Q: The target is a PadR N-terminal domain-containing transcription regulator from Rubrobacteraceae, possibly just one domain of it: MREREAGRTTPRDIFIGEVKTRSIFPLLILHLVSKRPEYGNSLIRKIGELTGGVMSVSPNTVYPLLRRMEEKGYLTAEWEDPDTRSRRFYTITPRGREKYEEMRERFGEHLMRVKEAIEALQKEIYG

The starting design is a 63-residue minibinder: SPEERRRYRRFVRFAANLHEANGKDEELAAILERYKDAARRGDAAGALRAKREYMRVLRRKLQ

Modelled complex:
Amino acid sequence: MREREAGRTTPRDIFIGEVKTRSIFPLLILHLVSKRPEYGNSLIRKIGELTGGVMSVSPNTVYPLLRRMEEKGYLTAEWEDPDTRSRRFYTITPRGREKYEEMRERFGEHLMRVKEAIEALQKEIYG
Amino acid sequence: SPEERRRYRRFVRFAANLHEANGKDEELAAILERYKDAARRGDAAGALRAKREYMRVLRRKLQ
Repeated sequence: MREREAGRTTPRDIFIGEVKTRSIFPLLILHLVSKRPEYGNSLIRKIGELTGGVMSVSPNTVYPLLRRMEEKGYLTAEWEDPDTRSRRFYTITPRGREKYEEMRERFGEHLMRVKEAIEALQKEIYG
Repeated sequence: SPEERRRYRRFVRFAANLHEANGKDEELAAILERYKDAARRGDAAGALRAKREYMRVLRRKLQ
């Protein structure tokens, strides 16, 4: 349906329709891991903080994504303690960094459009 | 053994990617060399101790 705007009459609908959890979480994971190694639970917490609690962030979403990103060669991981296997550190690979830059560029235009739409709605309703 | 070689390569690759992403850390680099030395000697216990130390030191540096 080319009529995207008809299905995005509220800020929530626009945000969900334009910035789906599948597309933003890989970008945020690569962003965080590009700065420093991260535990999976730390990534969940930090993504929750970055999205201001607006998006649902759970282990059931993030851990399968981390597994897929590791399989694609974007991340590598090692157990913090090899005996207990309690937590894994993730670090970015050269291939992951290339993917991050690609996603950053593509996503920036999308995010700008969402921001403009939210501002327009805010001005219309409250303005 | 094949398993030992796979564990060795995985850990060394992890450490290499960490260095590439975050820059060389002299303390971690020294521990990695002890790990490699122990592994080359077939000292599985020594290698495991070095790997544990590596991960402990890494955790400390990340907070």

Where do they meet?

A: The binder's first and third helices lie against target strands carrying T76 to W79 and F89 to I92, and against nearby loops containing P37 and E80 to D83. Every structure and effect here is computed, and none comes from a binding measurement. Each candidate is compared with the baseline, the best design so far, and edit positions always refer to the binder.

Q: Is R to Q at position 10 bad news for binding?

A: No, the prediction is neutral. Binder R10, in the first helix, forms a salt bridge with target E78. Glutamine instead hydrogen-bonds to the backbone of target A77, which may compensate. The baseline stays.

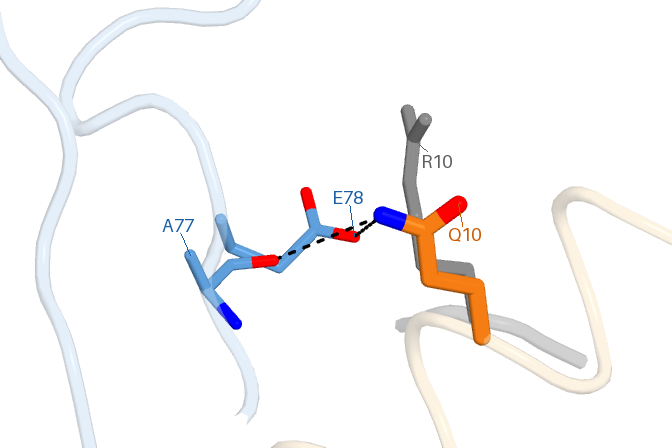
R to Q at position 10 near target A77 and E78, with the old side chain gray, the new one orange and target residues blue. In every panel, a dashed line is a polar contact in that particular model; the description keeps to bonds found in a majority of the models.

Q: Is Q to E at position 63 deleterious?

A: No, it is predicted to be neutral, and is not kept. The binder's terminal glutamine only grazes target R36, and glutamate finds no lasting partner, so little appears to change.

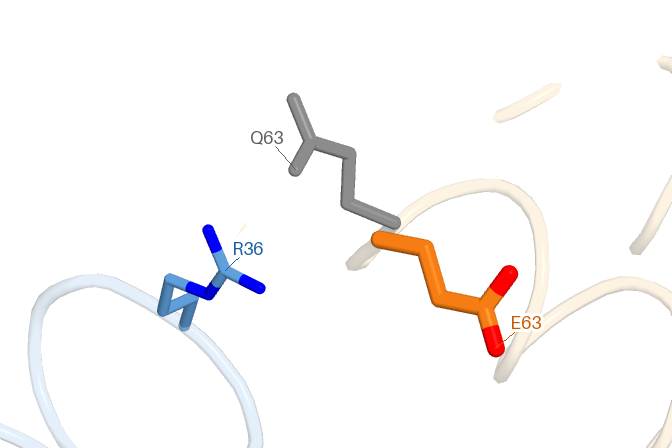
Q to E at position 63, with target R36.

Q: With F to Q at position 11 and N to R at position 17 together, how does the candidate compare with the baseline?

A: It binds less well, as modelled, so both edits are dropped. In the first helix, F11 rests against target E78, while N17 hydrogen-bonds to target T76 and touches T93. The candidate has no reliable placement, and neither edit can be singled out.

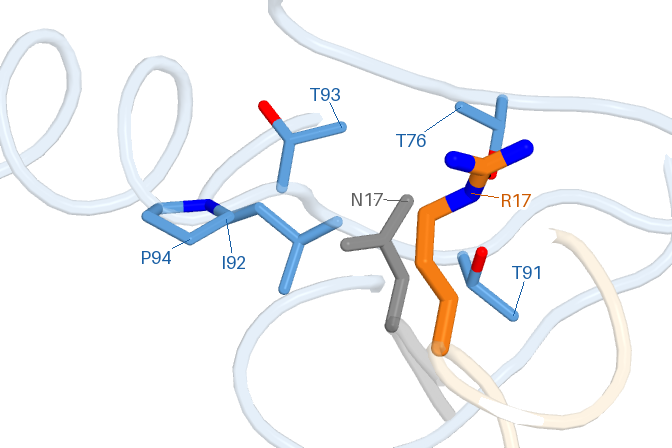
N to R at position 17, with target T76, T91 and T93.

Q: Would skipping M to F at position 55 mean missing a better binder?

A: Yes, it is predicted to bind better and becomes the baseline. Both side chains reach from the third helix to target E78, E80 and F89, but a rigid aromatic ring may fill that space more snugly. Binder R52 also trades its contact with target P82 for a salt bridge to D81.

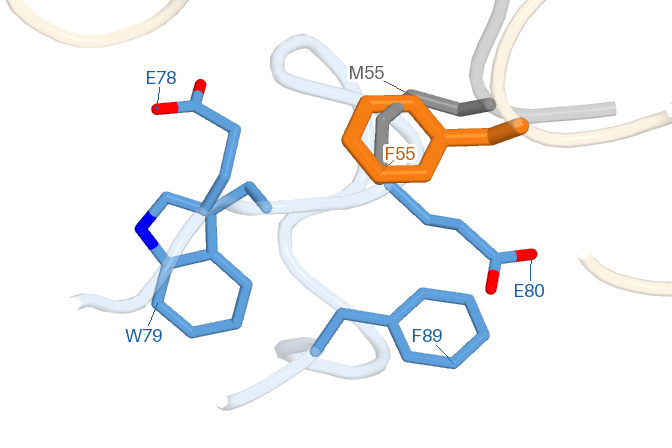
M to F at position 55, with target E78, E80 and F89.

Q: With L to W at position 58, would the binder lose grip?

A: Yes, its predicted grip loosens greatly, and leucine stays. L58, in the third helix, sits against target F89. With tryptophan there is no dependable pose, perhaps because the large ring cannot fit.

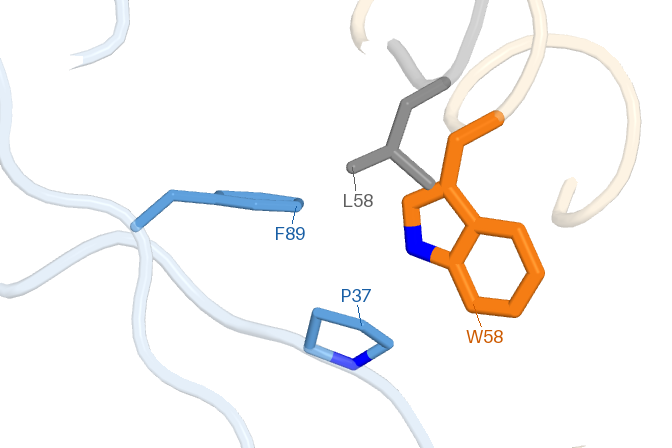
L to W at position 58, with target P37 and F89.

Q: Does R to K at position 10 gain or lose affinity?

A: Neither; computed affinity is about level, so arginine remains. Lysine still leans on target E78, but its salt bridge is with E70, and it approaches the like-charged target R88. These shifts may balance out.

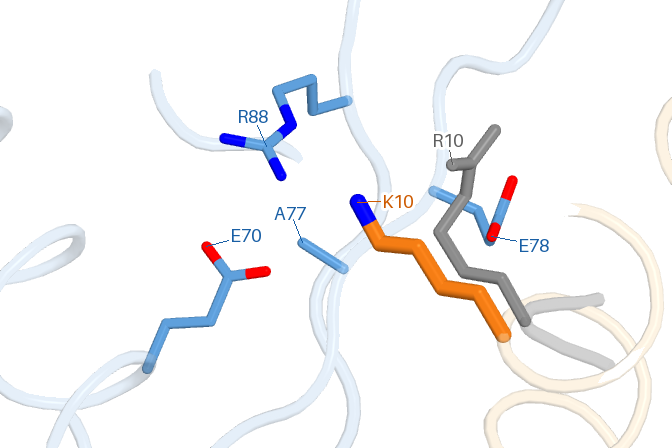
R to K at position 10, with target E70, E78 and R88.

Q: Does L to M at position 48 spell trouble?

A: No, predicted binding holds steady, and the baseline is unchanged. Both side chains extend from the third helix onto target P82, whose nonpolar ring seems to accept either flexible hydrophobic partner.

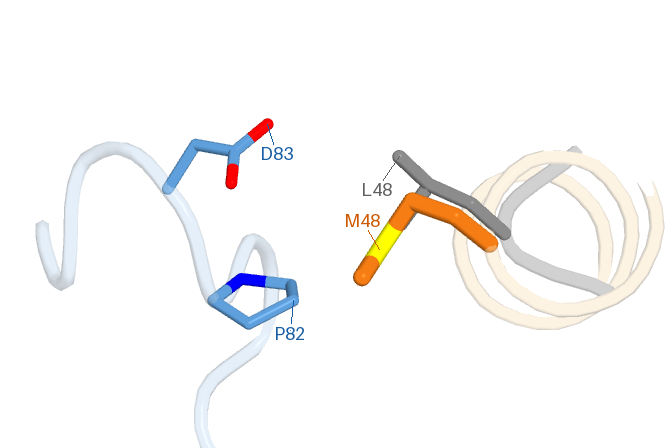
L to M at position 48, with target P82 and D83.

Q: Are F to Q at position 14 and R to L at position 52 jointly harmful?

A: Yes, severely so in the prediction, and neither is kept. F14, in the first helix, spans target T76 to E78 and F89 to T91. R52, in the third, forms salt bridges with target D81 and D83. The candidate has no settled pose, and losing the ring, the charge or both could be responsible.

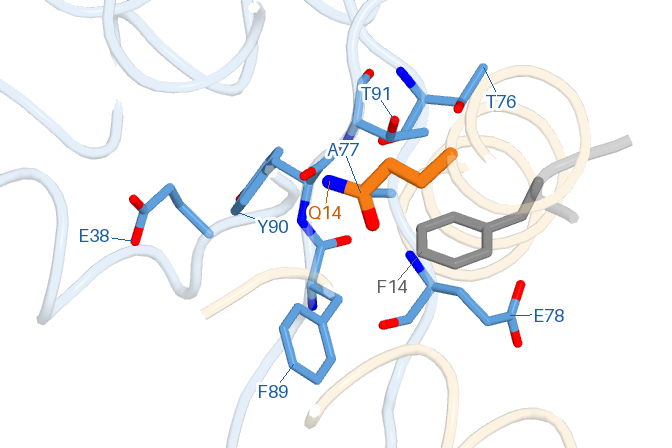
F to Q at position 14, laid onto the earlier design's pose, with target T76 to E78 and F89 to T91.

Q: Does N to V at position 17 leave the binder ahead of the baseline or behind it?

A: Ahead in predicted binding, so this becomes the baseline. Asparagine's hydrogen bond to target T76 gives way to valine packing against T76, T91 and T93, and binder L18 now reaches T91 too. Threonines carry methyl groups as well as hydroxyls, so this patch plausibly suits a compact nonpolar residue.

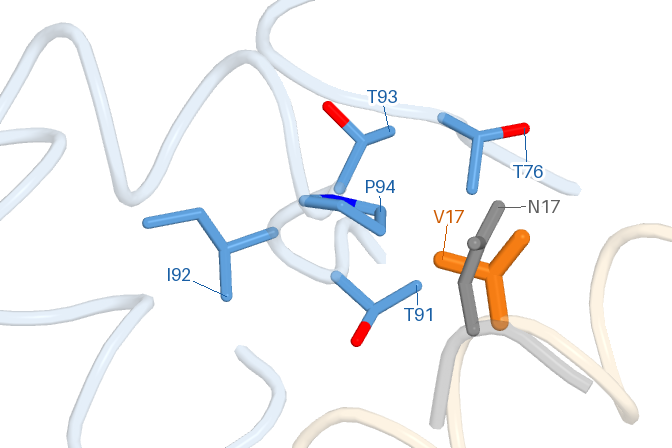
N to V at position 17, with target T76, T91 and T93.

Q: If I pass over F to L at position 11, do I miss an improvement?

A: No, expected binding falls sharply, so phenylalanine stays. The leucine candidate cannot be placed with confidence. F11's contact with target E78 hardly explains so large a loss; the ring might also support the binder's own fold.

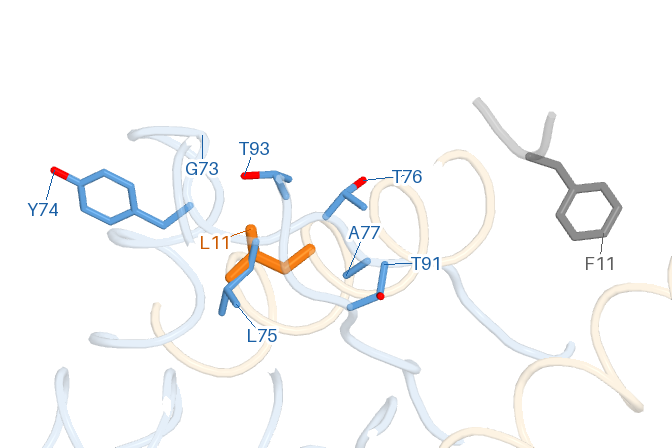
F to L at position 11, laid onto the earlier design's pose, with target L75, T76 and A77.

Q: Would R to N at position 10 plus A to L at position 21 loosen the hold?

A: Yes, the modelled hold is far weaker, and both are discarded. In the baseline, R10 pairs with target E78, and A21, also in the first helix, makes a backbone hydrogen bond to target R97. No trustworthy pose emerges. Asparagine may be too short or leucine too bulky, but the effects cannot be separated.

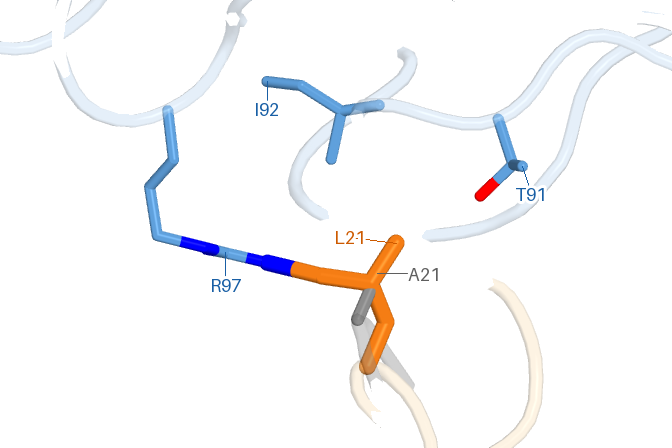
A to L at position 21, with target T91, I92 and R97.

Q: Is affinity gained or lost with F to Y at position 55?

A: Predicted affinity drops steeply, so F55 remains. Phenylalanine nestles among target E78, E80 and F89, whereas tyrosine gives no convincing pose. Since methionine also fits, the site seems to want a nonpolar side chain and may lack room or a partner for the hydroxyl.

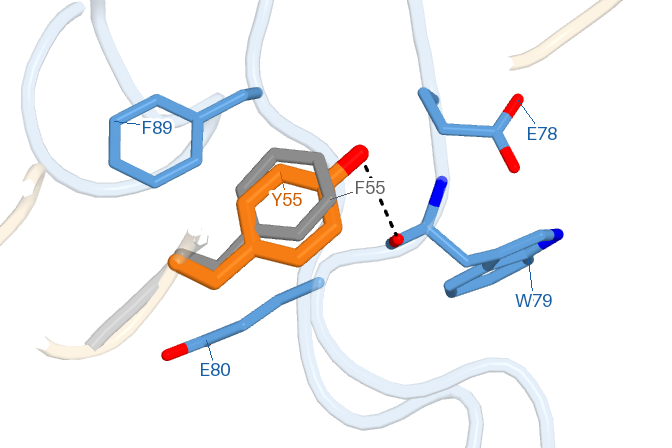
F to Y at position 55, with target E78, E80 and F89.

Q: Are E to K at position 20 and K to Y at position 51 bad news together?

A: No, predicted binding rises, and both enter the baseline. In the first helix, E20 has no stable contact, whereas lysine rests on target P94. In the third, tyrosine replaces K51's salt bridge to target E78 with a hydrogen bond, keeps the packing on E78 and P82, and bonds to the W79 backbone. Binder R7 also reaches P82. Either edit could account for the gain.

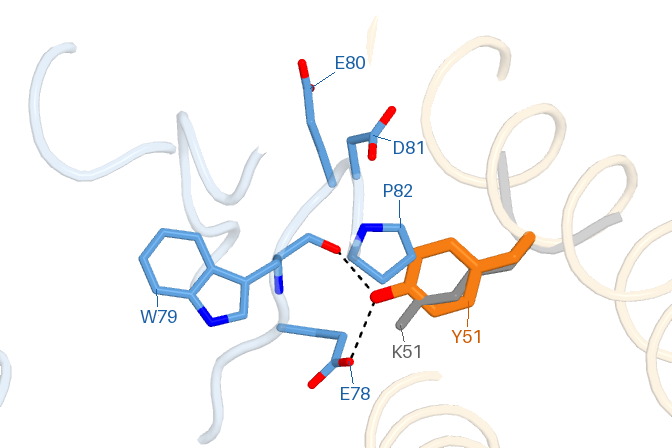
K to Y at position 51, with target E78, W79 and P82.

Q: Is F to L at position 14 detrimental?

A: Yes, the computed loss is large, and the edit is rejected. F14 covers target T76, A77, E78, F89 and T91, while leucine yields no reliable pose. Hydrophobicity alone appears insufficient; a broad, flat ring is probably needed to span these strands.

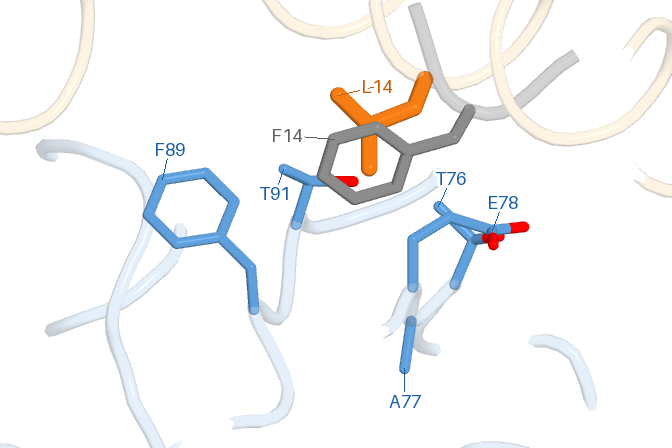
F to L at position 14, with target T76, A77, E78, F89 and T91.

Q: Is binding stronger or weaker with Q to D at position 63?

A: It is predicted to be stronger, so the baseline takes the edit. Where glutamine brushes target R36, aspartate hydrogen-bonds to target Y39. Glutamate has the same charge without the benefit, so the shorter length may matter. Elsewhere, binder F14, R52 and R59 gain packing on target Y90, D81 and R87, respectively. However, R59 loses its Y39 contact and E80 salt bridge, and Y51 stops packing against E78, which leaves the cause uncertain.

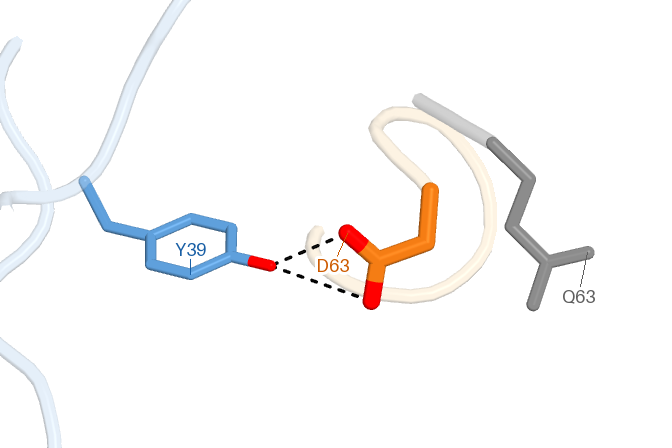
Q to D at position 63, with target Y39.

Q: Would leaving out R to V at position 10 cost me a better binder?

A: No, predicted binding declines, so arginine is retained. Valine scarcely reaches target E78, and the salt bridge disappears. Binder Y51 regains packing on E78, but F14 loses target Y90. Since glutamine and lysine are tolerated, a long polar side chain seems to matter more than that particular bridge.

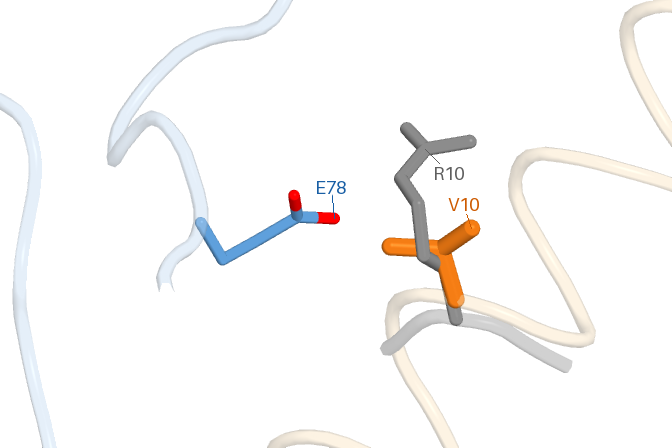
R to V at position 10, with target E78.

Q: Would Y to H at position 51 weaken the grip?

A: No, the modelled grip tightens, and this becomes the baseline. Histidine keeps the hydrogen bond to the target's W79 backbone and the P82 contact, and packs against E78 instead of bonding to it. The smaller ring may let the acidic loop settle closer: binder R7 and R59 gain salt bridges to target D83 and E80, although A21 loses its bond to target R97.

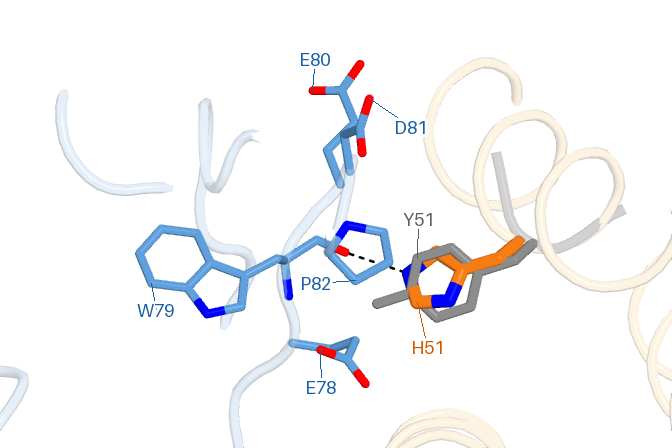
Y to H at position 51, with target E78, W79 and P82.

Q: Does H to K at position 51 gain or lose affinity?

A: It loses a great deal of predicted affinity, so histidine stays. Lysine restores the salt bridge to target E78 but gives up the W79 bond and P82 contact. Binder R7 lets go of target P82 and D83, and R52 no longer packs against D81. A hydrogen-bonding ring apparently holds this loop better than a flexible charge.

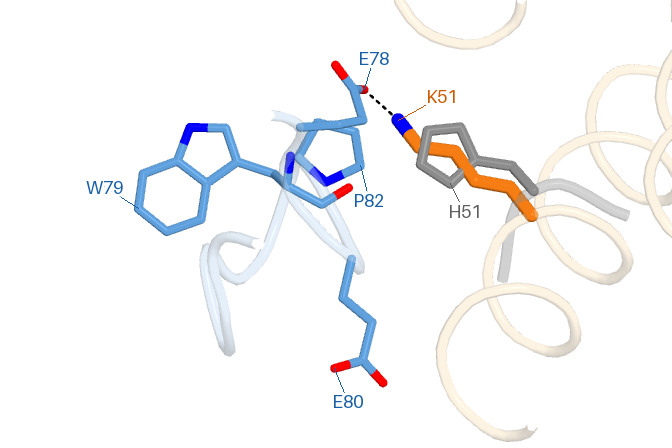
H to K at position 51, with target E78, W79 and P82.

Q: Which design is best overall?

A: The one carrying V17, K20, H51, F55 and D63: SPEERRRYRRFVRFAAVLHKANGKDEELAAILERYKDAARRGDAAGALRAHREYFRVLRRKLD

It is predicted to bind far better than the start, with a confidently modelled interface, although D63's bond to target Y39 is not among its steady contacts.

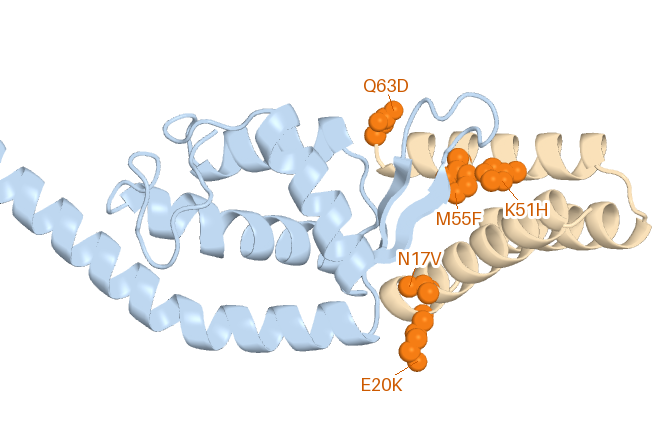
The final complex, with the target pale blue, the binder pale orange and side chains that differ from the start as orange spheres.

Q: What does this target want from a binder?

A: The predictions favor a nonpolar center on the strands: phenylalanine at binder positions 14 and 55, valine at 17 against the threonines, and L18, L58 and L62 around target P37 and F89. They also favor keeping F11, though its role is unclear.

Toward the acidic loop, they favor histidine at 51, bonded to the target's W79 backbone, and leucine or methionine at 48 on P82. Binder R7, R52 and R59 supply salt bridges there, and position 10 suits a long polar residue. Aspartate is preferred at 63, while K20's own contribution is unresolved.

They argue against leucine at 11 or 14, tryptophan at 58, tyrosine at 55, valine at 10 and a return to lysine at 51.